A binder for this DUF2383 domain-containing protein faces a mixed chemical problem: the site is a largely helical surface where oily side chains, which avoid water, lie beside charged ones, which are costly to bury.

Target sequence: MQKRTIKMLNGLVNRCEDARDFYTSAARQTKNEELRDIFRKMASTRESIIINLKTHANSLASELNDGGTLSGQASTIFKLLKAKVGDTDISLVKELEAAENRTLEDFQKALESNPPEATRSLIERQMRILTKTHNHMKYMKEKLKKAA

Starting minibinder: SLSPRERRESRQLKRDLSAALDDFAARDGGRPTELVRLGRNVLPTLVGDPSNSGAIFLARYMVEVAREIKARQ

Co-folded model of the target and the binder:
Amino acid sequence: MQKRTIKMLNGLVNRCEDARDFYTSAARQTKNEELRDIFRKMASTRESIIINLKTHANSLASELNDGGTLSGQASTIFKLLKAKVGDTDISLVKELEAAENRTLEDFQKALESNPPEATRSLIERQMRILTKTHNHMKYMKEKLKKAA
Amino acid sequence: SLSPRERRESRQLKRDLSAALDDFAARDGGRPTELVRLGRNVLPTLVGDPSNSGAIFLARYMVEVAREIKARQ
């Protein structure tokens, strides 16, 4: 039970670490000040969730392993696509919003694995945060689509 | 183990990615660039695992950019 719970938490942390790094890279690449501020907020929110998940794993007398991250590949792809085509903000926001939906699905699957009550409560709290950020990205996606 | 739906989605994404990378390579005069090499050599294996949400995002983002550029032509 505890080993399975730690493995599940590690998977969720890895998803959030990728998202944090993607938002950080996106913030550095966009020329749109409103998007830059939002991406920085999204990255900061992901960092908080990562800390909460890791702190919970520590309370279970275990450290989460860093998964292989895609931060290097993401940075390379973002830079090269921007250099090649310039403004990719609408495509980027569309796919970041879709990725947040997949992250929510992963958190929902973690709840469906029937984790211990303390772990369930933690996951539910993080999902409320993720839902708010997802709604913000949905708003930005629609705003950008109307301005195009 | 992948479900039949997950296998279909993975294969479709790999095909879409391959097409997008071909479009990027054609725009560079046919010679593979760092972007094209990364997309061809690293992402296809990673997107085969649906739990690799980051790799799926990166592949989908490249596909969406390629489609958006093509739509502007």

All structures and outcomes here are computed, not measured. Each trial mutates the template, meaning the best binder so far, and is compared with it.

## Trial 1: Y61T

Binder Y61, on helix 3, lies against target I77, F78, L81, S91, L92 and E95 and hydrogen-bonds to T88. What does Y61T do?

Prediction: It ranks far worse, and no reliable binding arrangement emerges. Threonine keeps a hydroxyl but is probably too short to fill the ring's space.

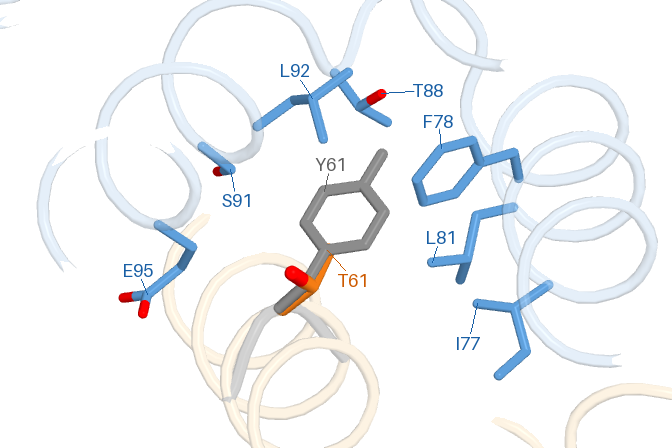
Y61T overlaid on the template's pose near target F78, L81 and T88, with the old side chain gray, the new one orange and target residues blue. In every panel, a dashed line is a polar contact in that particular model; the text counts only contacts that most of the models share.

## Trial 2: I69V

Binder I69, late in helix 3, touches target V85. How does the smaller I69V fare?

Prediction: It ranks about the same, so the template stays. Valine still reaches V85, suggesting that the extra carbon adds little.

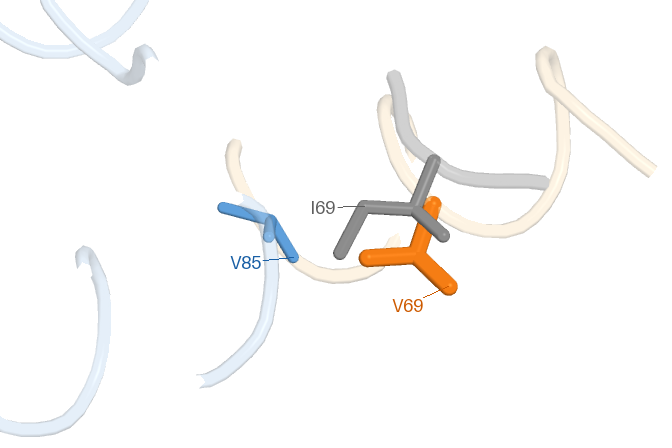
I69V beside target V85.

## Trial 3: L43M, F57Y, L58K

On binder helix 2, L43 grazes target I77. On helix 3, F57 meets target F22, F78, E95, L96 and A99, while L58 meets F22, L70, A74 and I77. What follows from L43M, F57Y and L58K?

Prediction: The variant comes out far behind and cannot be placed with confidence. Burying lysine's charge among nonpolar residues is a plausible cause, though no mutation is isolated.

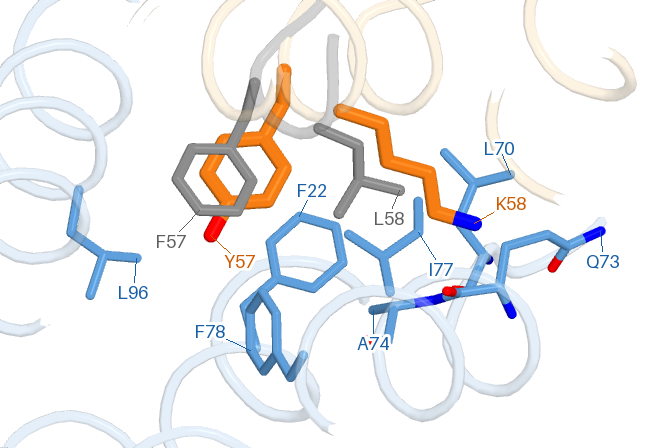
F57Y and L58K overlaid on the template's pose near target F22, L70, I77 and F78.

## Trial 4: S51E, L58V, R60Y

Binder loop residue S51 has a backbone hydrogen bond with target R15, L58 covers the patch around target A74, and R60 on helix 3 forms a salt bridge with target E95. How do S51E, L58V and R60Y rank?

Prediction: Far worse, with no dependable pose. Valine's shorter reach, the removal of arginine's charge or the new acid could each contribute.

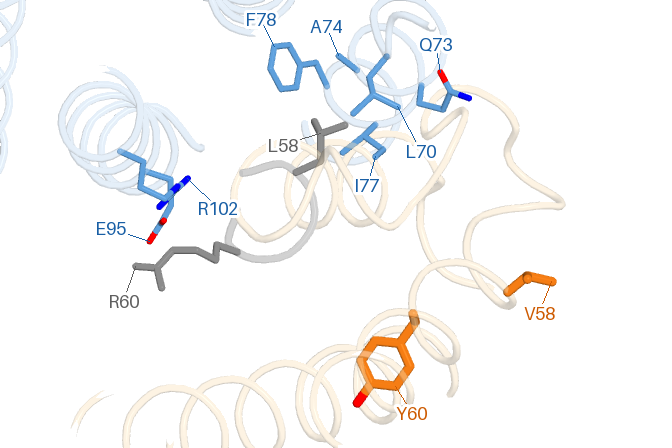
L58V and R60Y overlaid on the template's pose near target A74, I77, E95 and R102.

## Trial 5: L35I, G54Y, A55L

Binder L35, on helix 2, contacts target I77, L80 and L81. On helix 3, G54 skims target D18, F22 and L70, and A55 skims L70. What do L35I, G54Y and A55L change?

Prediction: The ranking hardly moves, and the template is retained. Y54 rests against target D18, A19, F22 and A99, and L55 against L70. However, binder I35 loses target I77, and binder L58 loses target F22 and L70, so gains and losses may cancel.

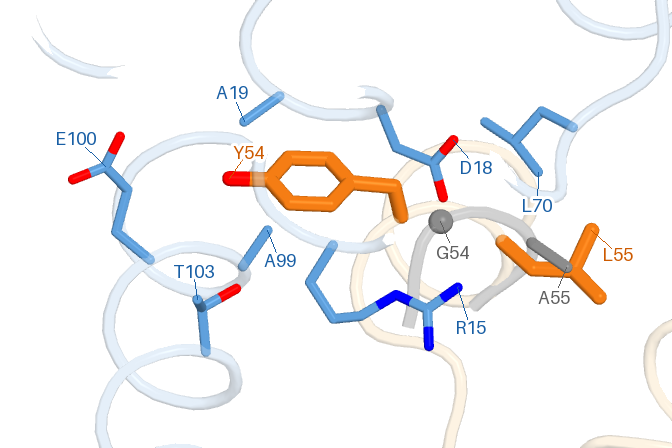
G54Y and A55L near target D18, A19, L70 and A99.

## Trial 6: Y61E

The ring of binder Y61 sits among target F78, L81 and L92, next to E95. What is expected of Y61E?

Prediction: It is predicted to weaken binding greatly, leaving the pose uncertain. Glutamate likely suits neither the oily pocket nor the neighboring negative charge.

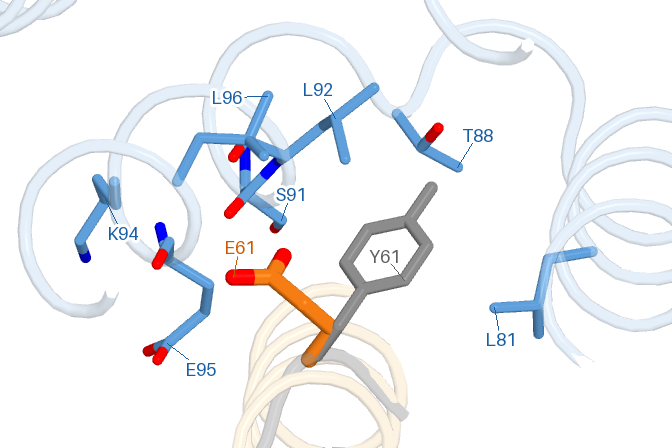
Y61E overlaid on the template's pose near target L81, L92 and E95.

## Trial 7: F24E

Binder F24, on helix 1, leans on target L81 and K84 and has a backbone hydrogen bond with K84. Where does F24E land?

Prediction: Far behind the template, without a trustworthy pose. Glutamate could in principle pair with lysine, but nonpolar cover for L81 seems to matter more.

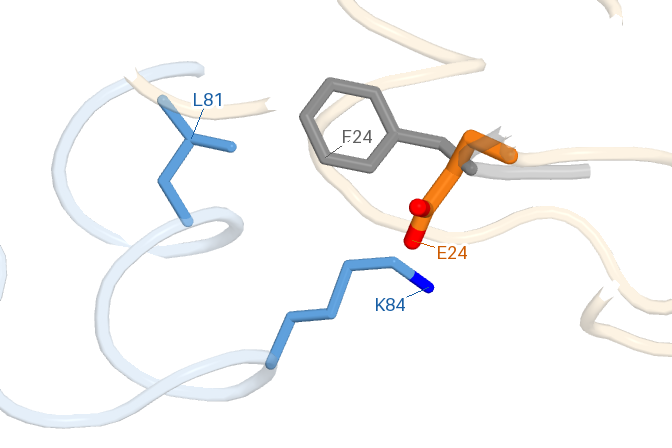
F24E overlaid on the template's pose beside target L81 and K84.

## Trial 8: T45I, E64S

Binder T45, on helix 2, has no lasting target contact. E64, on helix 3, touches target S91, forms a salt bridge with K94 and lies against the like-charged E95. How do T45I and E64S fare?

Prediction: The pair ranks better and becomes the template. S64 hydrogen-bonds to target S91 and K94, and I45 brushes target L70. Elsewhere, binder E6 gains a salt bridge with target K109, and binder I56 meets target R102. Relief of repulsion from E95 may outweigh the lost salt bridge, but neither mutation can be credited alone.

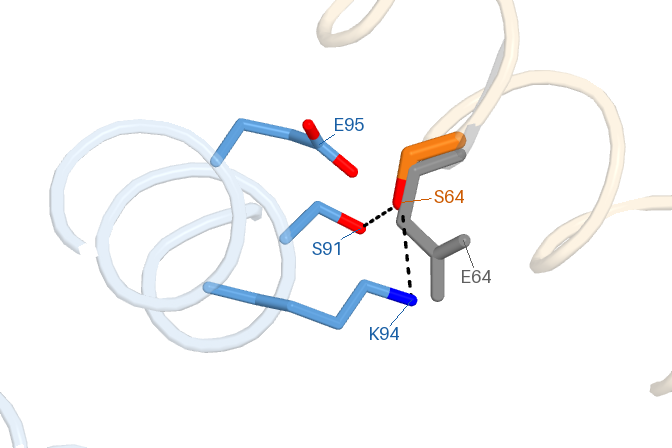
E64S beside target S91, K94 and E95.

## Trial 9: F24L, R60Q

Binder F24 contacts target L81 and K84, while binder R60 pairs with target E95 close to the positive R102. What happens with F24L and R60Q?

Prediction: The variant ranks worse. L24 keeps K84 but loses L81. Q60 still touches E95 and hydrogen-bonds to R102, but the salt bridge goes, as does binder S64's hydrogen bond to target K94. Either mutation could be responsible.

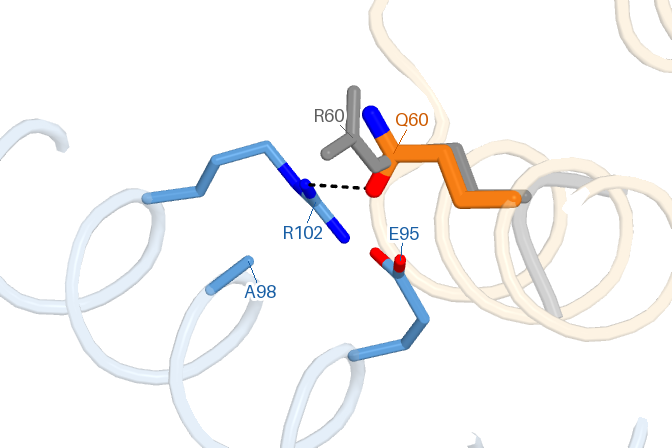
R60Q near target E95, A98 and R102.

## Trial 10: F57M, Y61F

Binder F57 now contacts target F22, F78, L92, E95 and L96, and Y61 fills the adjoining pocket, hydrogen-bonded to target T88. How do F57M and Y61F compare?

Prediction: They come out far behind. M57 touches only target F22 and A99. F61 keeps most of its neighbors but loses E95 and the hydrogen bond to T88. Hydrophobic character alone appears insufficient: the ring at 57, the hydroxyl at 61 or both probably matter.

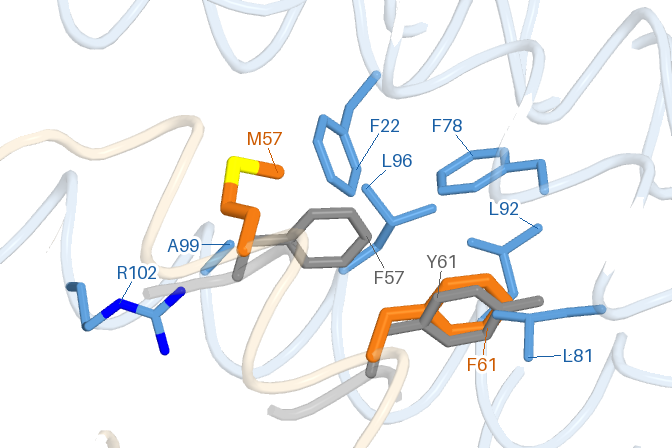
F57M and Y61F among target F22, F78, L81, L92 and A99.

## Trial 11: L35D, Y61V

Binder L35 lies against target L80 and L81, and Y61 also reaches L81, along with F78, T88 and L92. What results from L35D and Y61V?

Prediction: Modelled binding weakens sharply, and no convincing pose remains. A charge facing leucines and an underfilled pocket are both likely penalties.

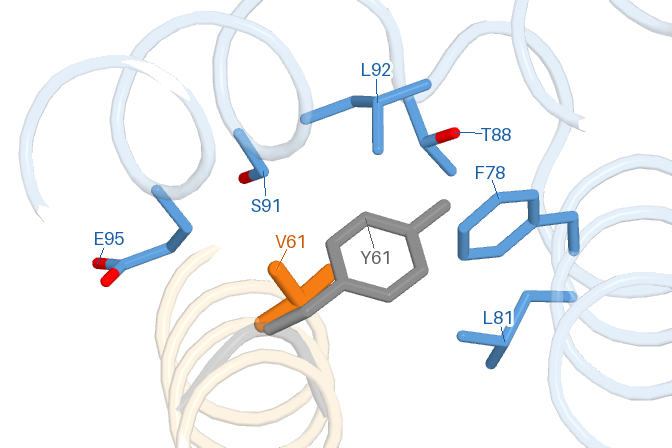
Y61V overlaid on the template's pose near target F78, L81, T88 and L92.

## Trial 12: F57K, Y61R

Binder F57 and Y61 both touch target F78, L92 and the acidic E95. What do F57K and Y61R do?

Prediction: They rank far worse, with the binder's placement unresolved. Any attraction to E95 presumably fails to repay the exchange of aromatic rings for charges on a mostly nonpolar surface.

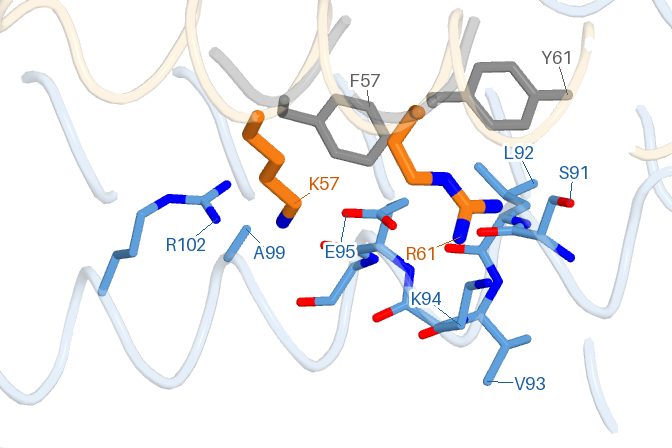
F57K and Y61R overlaid on the template's pose near target L92, E95 and L96.

## Trial 13: L17F

Binder L17, on helix 1, makes no persistent contact with the target. Does L17F alter the ranking?

Prediction: It comes out ahead and is carried forward. F17 has no steady partner on the target either, and binder F57 loses target L92. The contacts do not explain the gain.

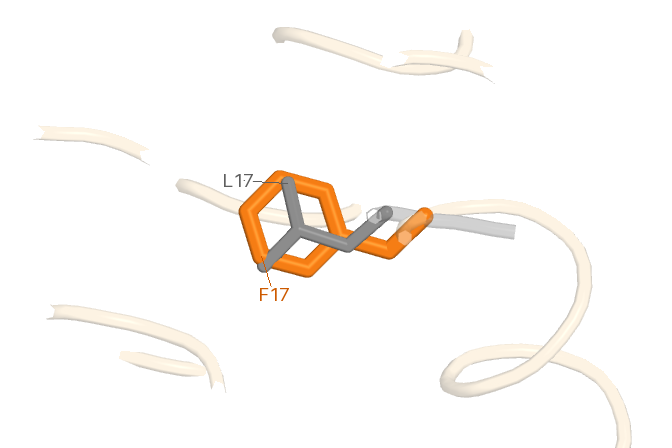
L17F, with no target residue near enough to draw.

## Trial 14: R60Q

Binder R60 still forms its salt bridge with target E95, near R102. How does R60Q fare alone?

Prediction: It is predicted to weaken binding. Q60 again hydrogen-bonds to R102, while binder S64 loses its hydrogen bond to target K94 and binder L35 loses target K84. The salt bridge seems worth the nearby like charge.

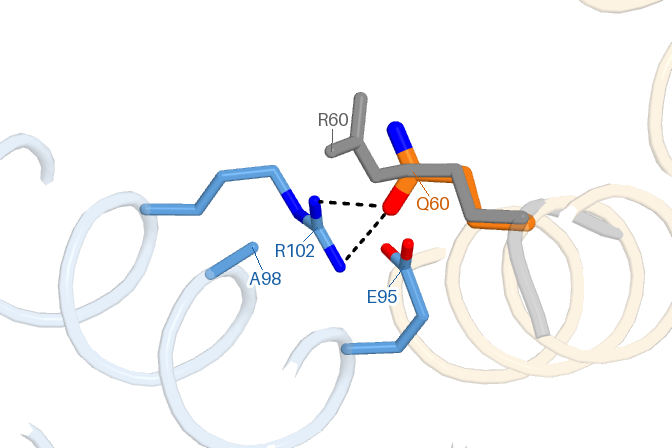
R60Q beside target E95, A98 and R102.

## Trial 15: F24L

In this template, binder F24 rests on target L81. What does F24L do alone?

Prediction: It ranks worse. L24 touches target K84 instead of L81, and binder L35 loses K84, although binder F57 regains target L92. Leucine probably lacks the reach of the ring.

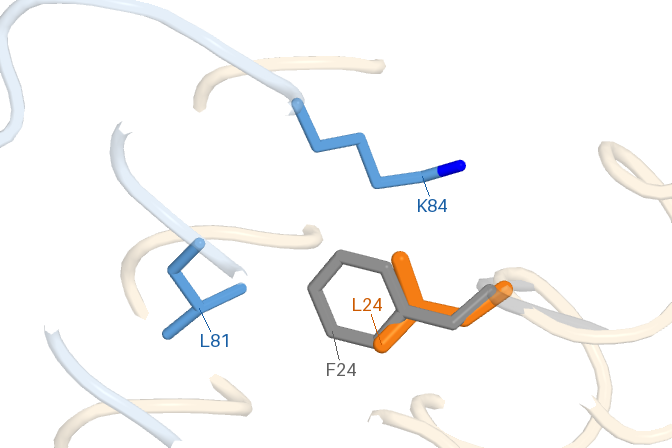
F24L beside target L81 and K84.

## Trial 16: R27L, P44A, I69V

Binder R27 on helix 1 and P44 on helix 2 lack stable target contacts, while I69 touches target V85. Where do R27L, P44A and I69V place the design?

Prediction: It comes out ahead, and all three mutations are kept. L27 just grazes target K84, A44 has no regular contact, and V69 retains V85. Since I69V alone changes little in an earlier template, the gain may come from the other two, perhaps because alanine suits a helix better than proline. The contacts leave the cause open.

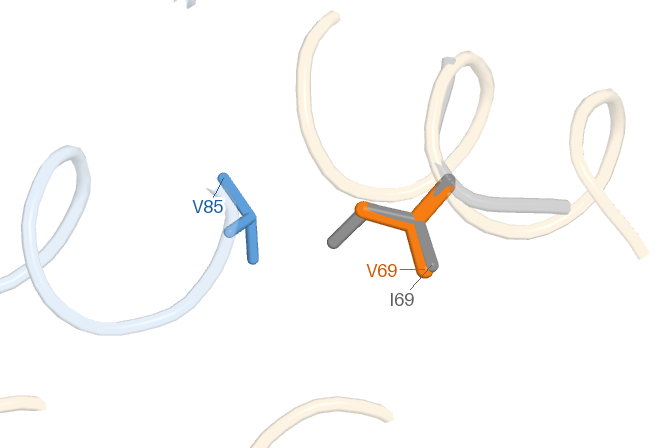
I69V next to target V85.

## What this target wants

The best design carries L17F, R27L, P44A, T45I, E64S and I69V, and ranks far better than the start, with a confidently predicted interface.

Final sequence: SLSPRERRESRQLKRDFSAALDDFAALDGGRPTELVRLGRNVLAILVGDPSNSGAIFLARYMVSVAREVKARQ

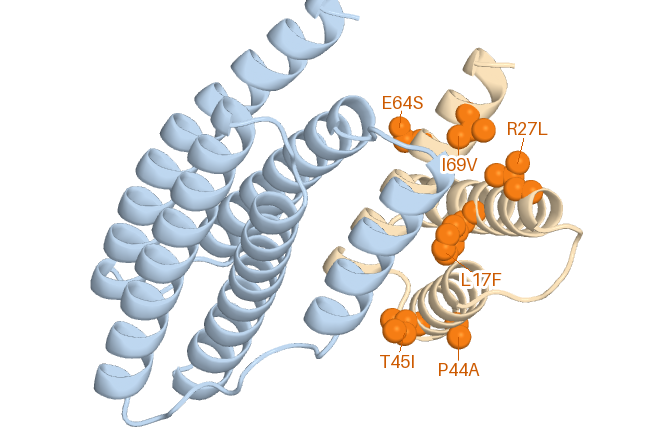
The final complex, with the target pale blue, the binder pale orange and side chains that differ from the start as orange spheres.

The predictions favor an aromatic core on the binder: tyrosine at 61 against target F78, L81 and L92 with a hydrogen bond to T88, phenylalanine at 24 over target L81, and phenylalanine at 57 against target F22 and F78. Binder L35, L38, L58 and M62 extend this nonpolar surface. The evidence is direct for 24 and 61, whereas 35, 57 and 58 change only in combinations, and 38 and 62 are untested.

At the rim, they favor arginine at binder 60 opposite target E95, and possibly a small, neutral hydrogen-bonding residue at 64 beside target S91 and K94. Either valine or isoleucine serves at 69. Positions without steady target contact, such as 17, can also improve the ranking.

They disfavor charges in the nonpolar core, smaller replacements for its aromatic rings, and loss of the salt bridge to target E95. Extra contacts alone, as at binder 54 and 55, do not ensure stronger predicted binding.